User: The target is complement factor H-like isoform X1, from Colubroidea.

Target sequence: MSSLPRTMNDETQLLFLLSEKCDTSLRIHNGHFASTYQDMYIEGNDITFVCDQGYSPANQQSTSTCTKNGWSPAPSCILTERGCDYIRIENGRMAKPYELYRPFPISEGQSIYFSCNHGFLPTNKEMWQAATCIKSHYVPELKCFKKCDTSLRIHNGHFASTYQDMYIEGNDITFVCDQGYSPANQQSTSTCTKNGWSPAPSCILTANQQAKRRKG

Starting binder: SDEAQEEEARFILRLMLRSDDDDYQFYSDFLEYLARHHPDAVREVLREMAGRLSRDDYERIEAALR

Backbone model:
């Protein structure tokens, strides 16, 4: 195999001057060009790019070729496809066979079942819920939410009867005060939180009733 | 997807029914959940495993489908 002489003839010089040039300062999101030992890249030249940790070349190709339309394929780094790992669920668990018999990570589109410990529920408010691996995370999230007690006694009041069987974190409830009483802070709605109902349901004497009792 | 959940329901039900592990304390409530949400998957597994199931297990699964 012979190499071309280093001296360019006129035809080679003209092709070099007329060839499209490709930009080595192009920004690659989540990556960079590996080496730019050449001062100039023209049509037909190849370049290698490197993706940041956790990213992989799109189309599984880390080399681009200079063309009249720029680098082809365009240098591109995308998140490495990872599936969804086995994770421990606070106040809950995946079905037991998953610990021993199912390899993790599971693939995009696959599902698992989980449940929550006593006093907690998943978002569907049932004892079990399915979650699917989508874009490297579980949907719905593998979370167990504290239940709030609707049998809680409200002094001089009661919870309003809008039938919802279970209340979990983020759910709202309305309460009603007995005649002569009004909600503390003029607010008759409470939200379920990890610490129970917030604000705590509370009924106090209506202002006119307070004034009468103090005189009496 | 619905198809992926059906496939997973069949997979985990087969594992539960093959296991003699007493640690499956949620067996009956999980079976009821699967029967309610994935009745076709449960029926399919029931047909596949009928010859391997005890009479009590077979009847319990069939009752959960009702």
């Amino acid at each position: 195999m012979s190499s071309l002489p280093r001296t360019m003839n006129d035809e080679t010089q003209l092709l070099f001057l007329l060839s499209e040039k490709c930009d080595t300062s192009l920004r690659i999101h989540n990556g960079h060009f590996a080496s730019t030992y050449q001062d100039m890249y023209i049509e037909g030249n190849d370049i290698t790019f490197v993706c940041d940790q956790g990213y992989s070349p799109a189309n599984q190709q880390s080399t681009s070729t200079c063309t009249k339309n720029g680098w082809s394929p365009a240098p591109s780094c995308i998140l490495t496809e990872r599936g969804c790992d086995y994770i421990r669920i606070e106040n809950g668990r995946m079905a037991k066979p998953y610990e021993l018999y199912r390899p993790f990570p599971i693939s995009e589109g696959q599902s698992i079942y989980f449940s929550c410990n006593h006093g907690f529920l998943p978002t569907n408010k049932e004892m079990w819920q399915a979650a699917t691996c989508i874009k490297s995370h579980y949907v719905p999230e593998l979370k167990c939410f504290k239940k709030c007690d609707t049998s809680l006694r409200i002094h001089n009041g009661h919870f309003a009867s809008t039938y919802q069987d279970m209340y979990i974190e983020g759910n709202d409830i309305t309460f009603v005060c007995d005649q002569g009483y009004s909600p503390a802070n003029q607010q008759s709605t409470s939200t379920c939180t990890k610490n129970g109902w917030s604000p705590a349901p509370s009924c106090i004497l209506t202002a006119n009733q307070q004034a009468k009792r103090r005189k009496g | 997807s619905d198809e992926a959940q059906e496939e997973e329901a069949r997979f985990i039900l087969r594992l539960m029914l093959r296991s003699d592990d007493d640690d499956y304390q949620f067996y009956s409530d999980f079976l009821e959940y699967l029967a309610r949400h994935h009745p076709d998957a449960v029926r399919e597994v029931l047909r596949e495993m009928a010859g391997r199931l005890s009479r009590d297990d077979y009847e319990r699964i069939e009752a959960a489908l009702r």

Reply: All the structures and binding changes discussed here are computed predictions, not measurements.

User: Briefly, what does lysine in place of the binder's Arg36 do for binding?

Reply: It has essentially no predicted effect. Arg36, on the second helix, forms a salt bridge with the target's Glu126, and lysine keeps it, so either positive side chain seems to serve. The binder's Asp29 also gains a hydrogen bond to target Trp128, without evident benefit. The starting sequence remains the working design.

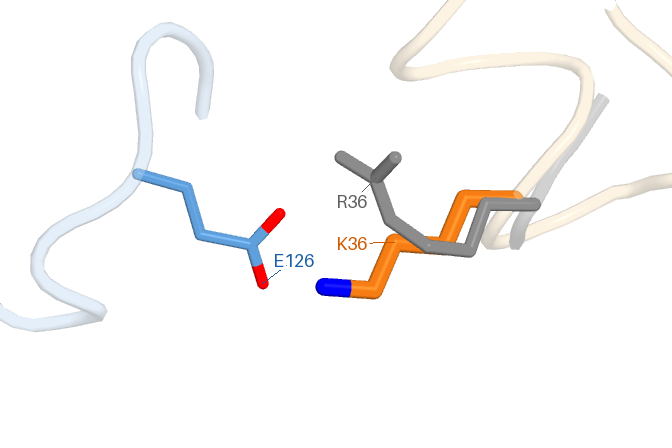
Lysine (orange) in place of Arg36 (gray), with the target's Glu126 (blue). In every panel, a dashed line is a polar contact in that particular model; the text counts only contacts that most of the models share.

User: Is tyrosine in place of Phe11 an upgrade?

Reply: No, it is predicted to be more of a sidegrade. Phe11, on the first helix, only grazes the target's Arg102. Tyrosine rests against it more fully, but the binder's Tyr24 loses contact with target Pro97. The two changes may offset each other, and Phe11 stays.

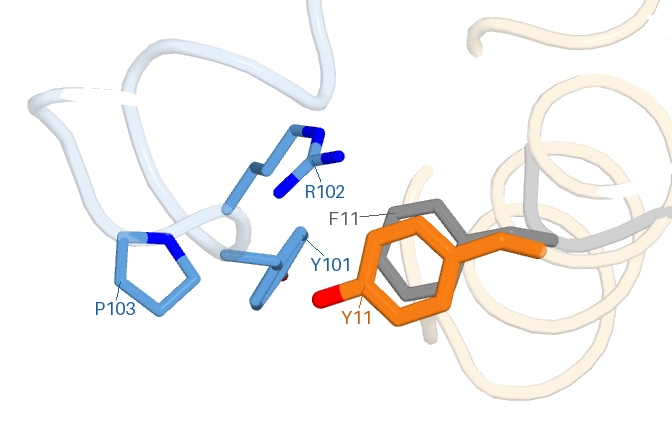
Tyrosine in place of Phe11, with target Tyr101, Arg102 and Pro103.

User: Should I prioritize leucine in place of Asp29 when choosing which binders to make?

Reply: No, deprioritize it; predicted binding falls sharply. Asp29, on the second helix, lies against the target's Met127. Leucine might look like a natural partner for methionine, yet this variant cannot be placed reliably on the target. The position may prefer a small polar side chain.

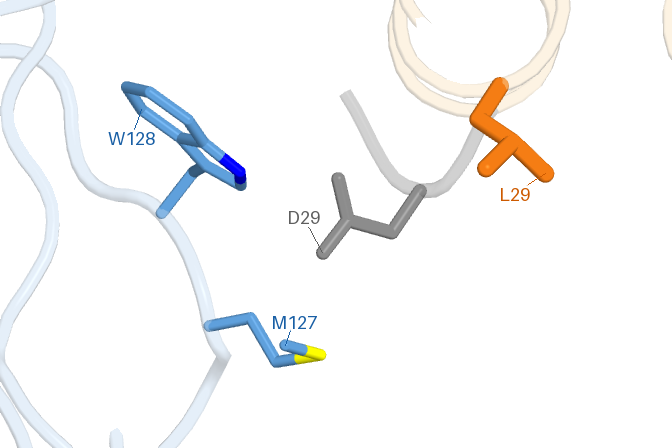
Leucine in place of Asp29, overlaid on the earlier design's pose, with target Met127 and Trp128.

User: How's binding affected by aspartate in place of Phe26?

Reply: It isn't, really, in the predictions. Neither residue holds a steady contact with the target from this spot on the second helix, which may be why such a different side chain is tolerated. The binder's neighboring Tyr27 now leans on target Lys96 and hydrogen-bonds to its backbone, but the working design stays as it is.

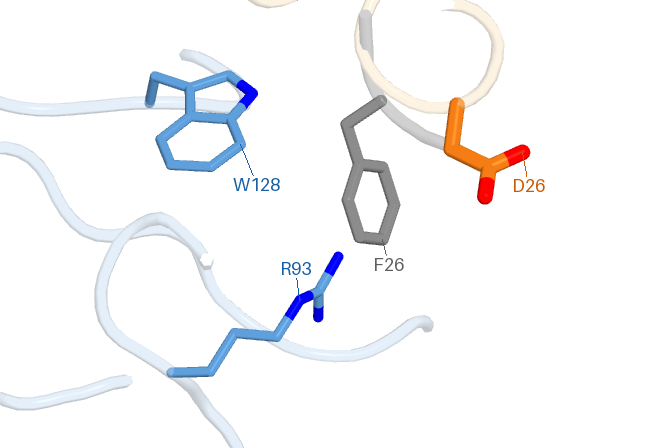
Aspartate in place of Phe26, with target Arg93 and Trp128.

User: In short, threonine in place of Gln5 and binding?

Reply: It severely impairs predicted binding. Gln5, early in the first helix, makes a backbone hydrogen bond with the target's Tyr113 and touches its Ala130. With threonine, no dependable bound arrangement emerges. Threonine is shorter, branches near the backbone and favors helices less, so either reach or helix shape could be responsible.

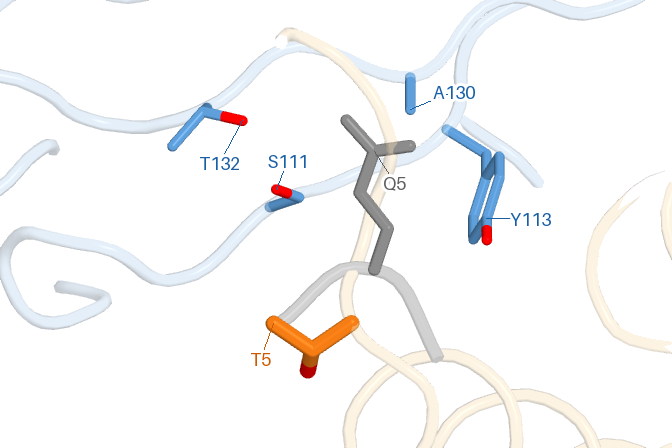
Threonine in place of Gln5, with target Ser111, Tyr113, Ala130 and Thr132.

User: Is tyrosine in place of Gln5, together with glutamine in place of Tyr33, an upgrade?

Reply: No, a large predicted downgrade. Besides changing Gln5, this variant removes a ring on the second helix that lies against the target's Tyr113, Glu126 and Trp128. The binder's placement becomes uncertain. Both positions serve the interface, so the loss cannot be assigned to either alone.

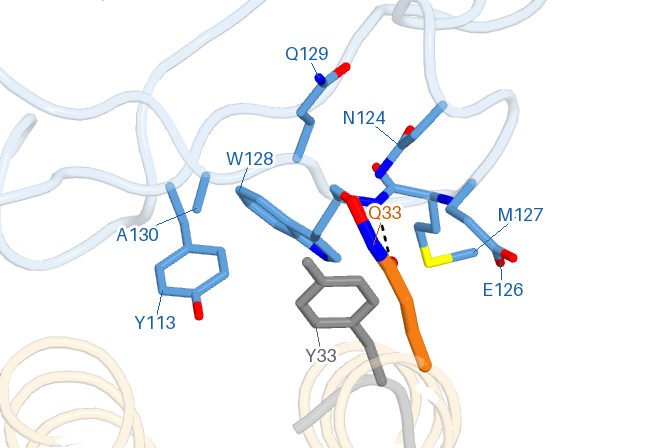
Glutamine in place of Tyr33, with target residues including Tyr113, Glu126 and Trp128.

User: Does arginine in place of Ala9 deserve priority?

Reply: No, pass it over; computed binding drops steeply. Ala9 sits on the first helix, just brushing the target's Tyr113. A long, charged side chain probably has no room beside that ring, though the variant yields no trustworthy complex in which to check.

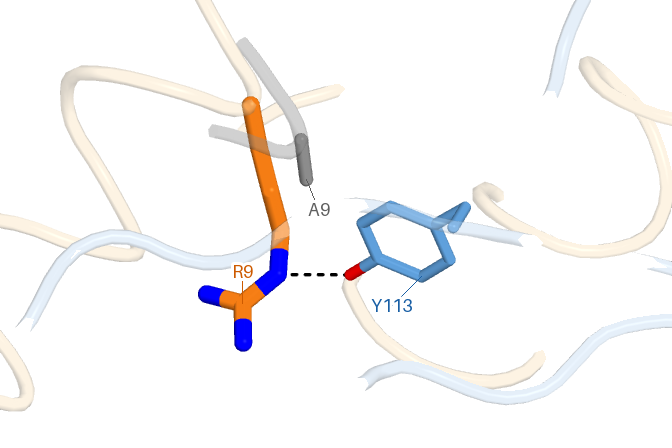
Arginine in place of Ala9, with target Tyr113.

User: How is binding affected by leucine in place of Phe30?

Reply: Positively, according to the predictions, and this variant becomes the working design. Phe30, on the second helix, contacts the target's Tyr113 and Trp128, while leucine keeps only Trp128. The first helix, however, gains contacts: Glu8 with target Ile112, Ala9 with target Tyr113, and Ile12 with target Ala95. A smaller hydrophobic side chain may let that helix settle closer.

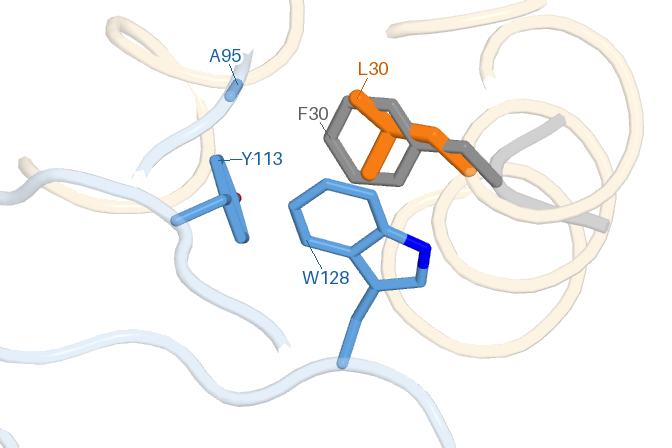
Leucine in place of Phe30, with target Ala95, Tyr113 and Trp128.

User: Briefly, what do alanine in place of Gln5 and aspartate in place of Phe11 do together?

Reply: They greatly impair modelled binding. In the working design, Gln5 meets the target's Tyr113 and Ala130, and Phe11 now rests on its Arg102. Aspartate could in principle pair with that arginine, but no convincing complex forms. Losing Gln5 is again a suspect, although this pair does not isolate it.

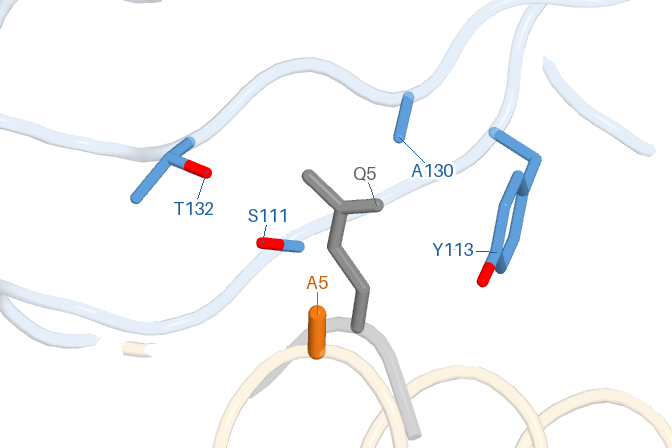
Alanine in place of Gln5, overlaid on the earlier design's pose, with target Ser111, Tyr113, Ala130 and Thr132.

User: Is isoleucine in place of Phe11, plus tyrosine in place of Phe26, an upgrade?

Reply: Yes, a predicted upgrade, and both replacements join Leu30 in the working design. Phe26, which by now touches the target's Pro97, gives way to a tyrosine that lies against target Lys96 and Trp128 and hydrogen-bonds to the Lys96 backbone. Ile11 only skims target Arg102, where phenylalanine makes fuller contact. Elsewhere, the binder's Asp21 gains a salt bridge with Lys96, while its Asp29 loses a hydrogen bond to Trp128. Tyrosine's added hydroxyl is a plausible explanation, but neither replacement can take sole credit.

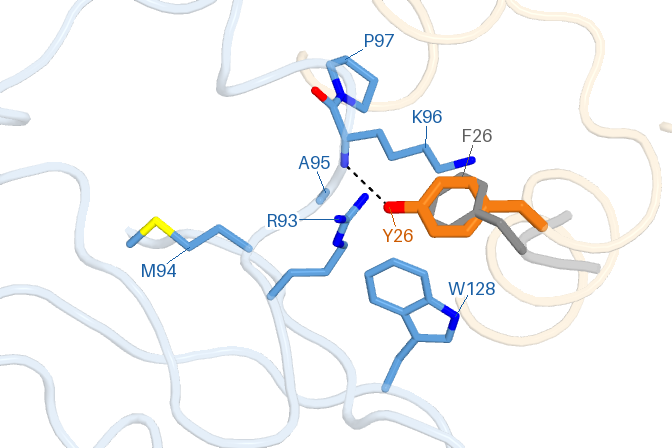
Tyrosine in place of Phe26, with target residues including Lys96, Pro97 and Trp128.

User: Should I prioritize methionine in place of Ser1?

Reply: There is no particular reason to; expected binding is about the same. Ser1, at the binder's tip, has only a glancing contact with the target's Thr132, and methionine finds no lasting partner. This end probably contributes little, and serine stays.

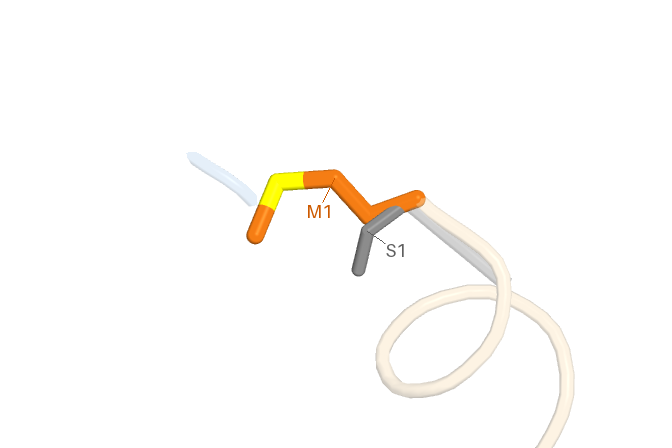
Methionine in place of Ser1, with no target residue near enough to draw.

User: How's binding affected by threonine in place of Tyr33?

Reply: Very negatively, in the predictions. Tyr33 spans the target's Tyr113, Glu126 and Trp128, and with threonine the binder has no well-defined position. This time the replacement stands alone, so it suggests that the broad ring matters, covering a surface that a short side chain cannot.

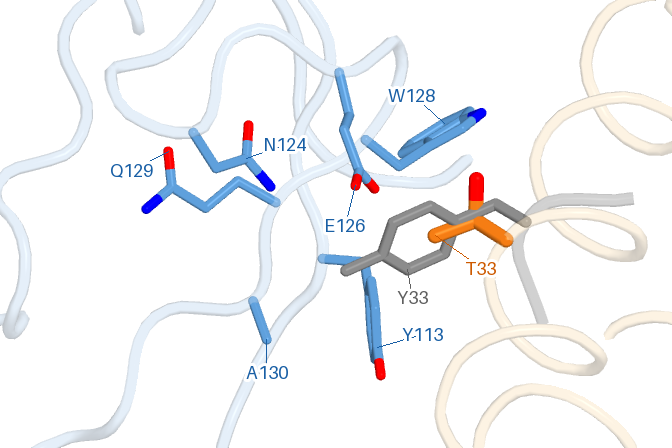
Threonine in place of Tyr33, with target residues including Tyr113, Glu126 and Trp128.

User: In brief, tyrosine in place of Asp23 and binding?

Reply: It impairs predicted binding. Asp23, in the loop between the first two helices, forms a salt bridge with the target's Lys96. Tyrosine still touches that lysine but offers no opposite charge. The binder also loses Asp21's salt bridge, Tyr26's hydrogen bond and Tyr26's contact with target Trp128, although Asp29 regains its bond to Trp128. The interactions around Lys96 appear to depend on one another.

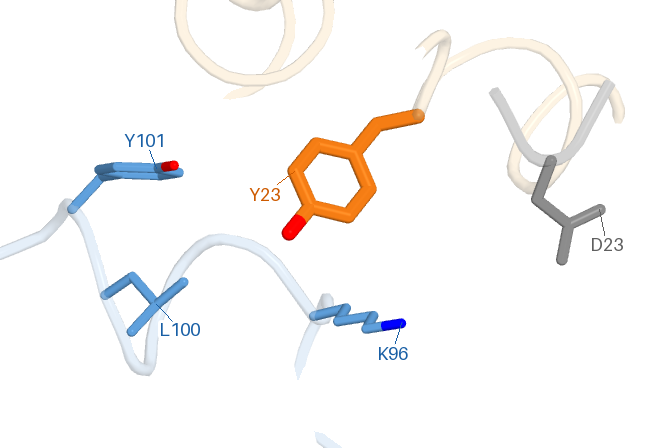
Tyrosine in place of Asp23, with the old binder overlaid on the new pose and target Lys96, Leu100 and Tyr101 shown.

User: Would arginine in place of Leu30 be an upgrade?

Reply: No, it is computed to be a major downgrade. Leu30 nestles against the target's Trp128, whereas the arginine variant has no reliable placement. Since both phenylalanine and leucine work here, the likely problem is forcing a long, charged group into a hydrophobic patch.

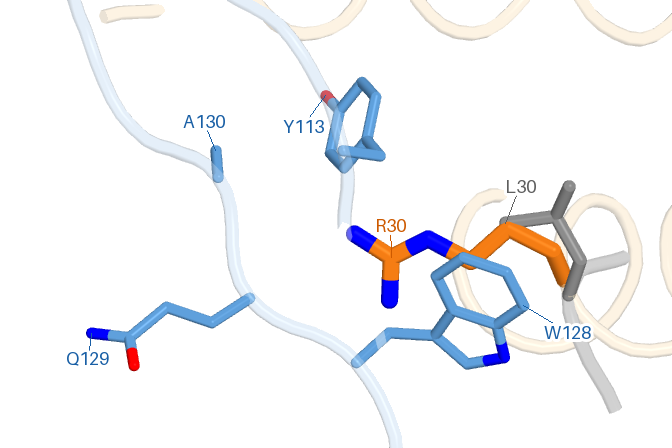
Arginine in place of Leu30, overlaid on the earlier design's pose, with target Tyr113, Trp128, Gln129 and Ala130.

User: Should I prioritize a variant with threonine in place of Asp23 and tryptophan in place of Leu30?

Reply: No, set it aside; predicted binding falls a long way. Threonine removes the charge that pairs with the target's Lys96, and tryptophan adds considerable bulk where leucine meets target Trp128. Either could hurt, and the modelled complex is too uncertain to show their new contacts.

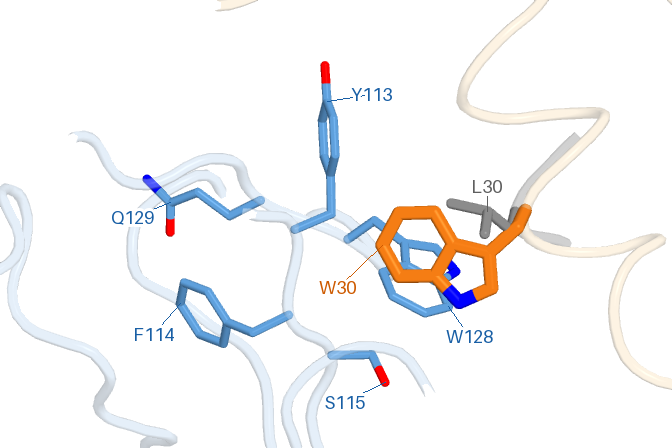
Tryptophan in place of Leu30, overlaid on the earlier design's pose, with target residues including Tyr113, Ser115 and Trp128.

User: How does tyrosine in place of Glu8 affect binding?

Reply: Negatively, and the predicted loss is large. From the first helix, Glu8 forms a salt bridge with the target's Arg102, hydrogen-bonds to its Tyr98, and fits against its Tyr98, Ser111, Ile112 and Tyr113. The tyrosine variant finds no clear way to sit on the target, plausibly because a bulky neutral ring matches neither glutamate's charge nor its shape.

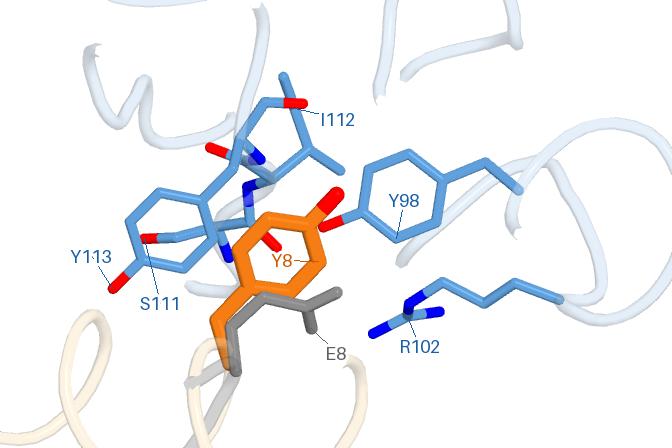
Tyrosine in place of Glu8, overlaid on the earlier design's pose, with target Tyr98, Arg102, Ser111, Ile112 and Tyr113.

User: Briefly, what about histidine in place of Glu8?

Reply: It also badly impairs predicted binding, again leaving the binder's position unresolved. Histidine is smaller than tyrosine and can form hydrogen bonds, but it likewise offers the target's Arg102 no negative charge. Together, the two variants suggest a need for a flexible, acidic side chain.

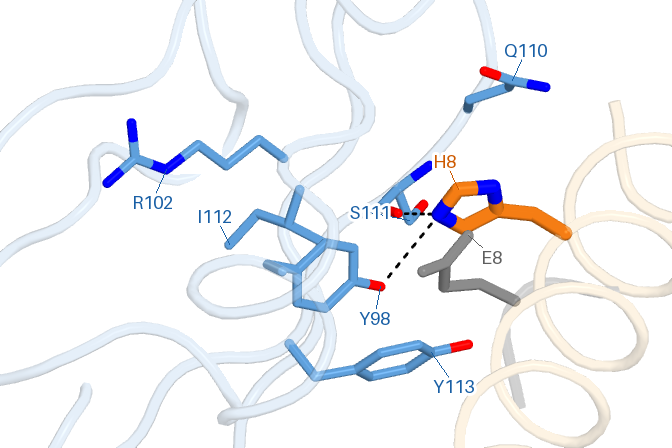
Histidine in place of Glu8, with target residues including Tyr98, Arg102 and Tyr113.

User: Is serine in place of Asp29 an upgrade?

Reply: Yes, an upgrade in predicted binding, and it enters the working design. Serine keeps aspartate's contact with the target's Met127 and adds a hydrogen bond to its Trp128. Aspartate makes such a bond in some variants without an overall gain, so serine's smaller size or lack of charge may also help. A preference for small polar groups would fit leucine's poor showing here too.

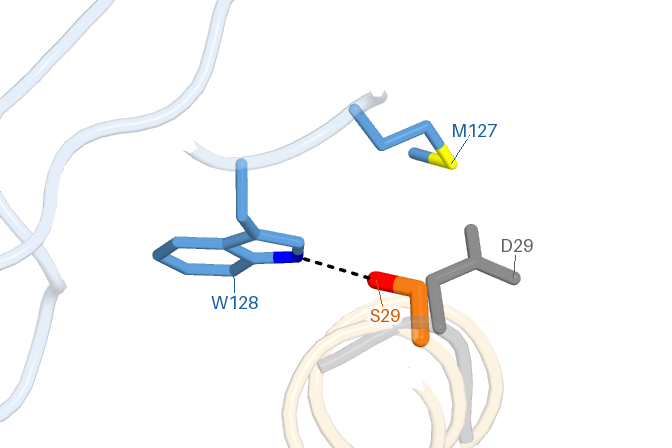
Serine in place of Asp29, with target Met127 and Trp128.

User: Which design comes out best overall?

Reply: The one with isoleucine in place of Phe11, tyrosine in place of Phe26, serine in place of Asp29 and leucine in place of Phe30. Its predicted binding is far better than the starting binder's, and its interface is modelled with confidence.

Final sequence: SDEAQEEEARIILRLMLRSDDDDYQYYSSLLEYLARHHPDAVREVLREMAGRLSRDDYERIEAALR

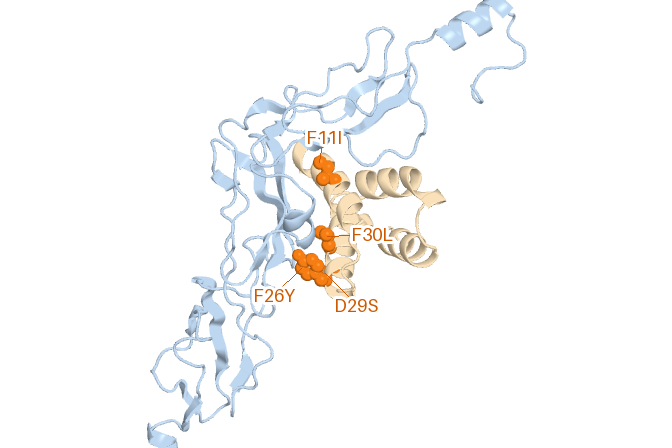
The whole final complex, with the target pale blue, the binder pale orange and the side chains that differ from the start as orange spheres.

User: What does this target want from a binder?

Reply: The predictions favor two helices fitted closely around the target's Tyr113 and Trp128. On the binder's first helix, that means glutamine at position 5, glutamate at 8 to engage target Tyr98 and Arg102, and something small at 9. Hydrophobic Ile12 and Leu15 cover the area around target Pro97, though no variant tests them.

On the second helix, they favor a small polar residue at 29, a medium-sized hydrophobic one at 30 and tyrosine's ring at 33. Tyrosine at 26, favored together with isoleucine at 11, reaches the backbone of target Lys96, while the binder's loop aspartates at 21 and 23 pair with that lysine's charge. At 36, either arginine or lysine can partner target Glu126.

The changes to avoid, by these predictions, are replacing Gln5, trading the acids at 8 or 23 for rings, putting arginine at 9 or 30, placing leucine at 29, and removing the ring at 33.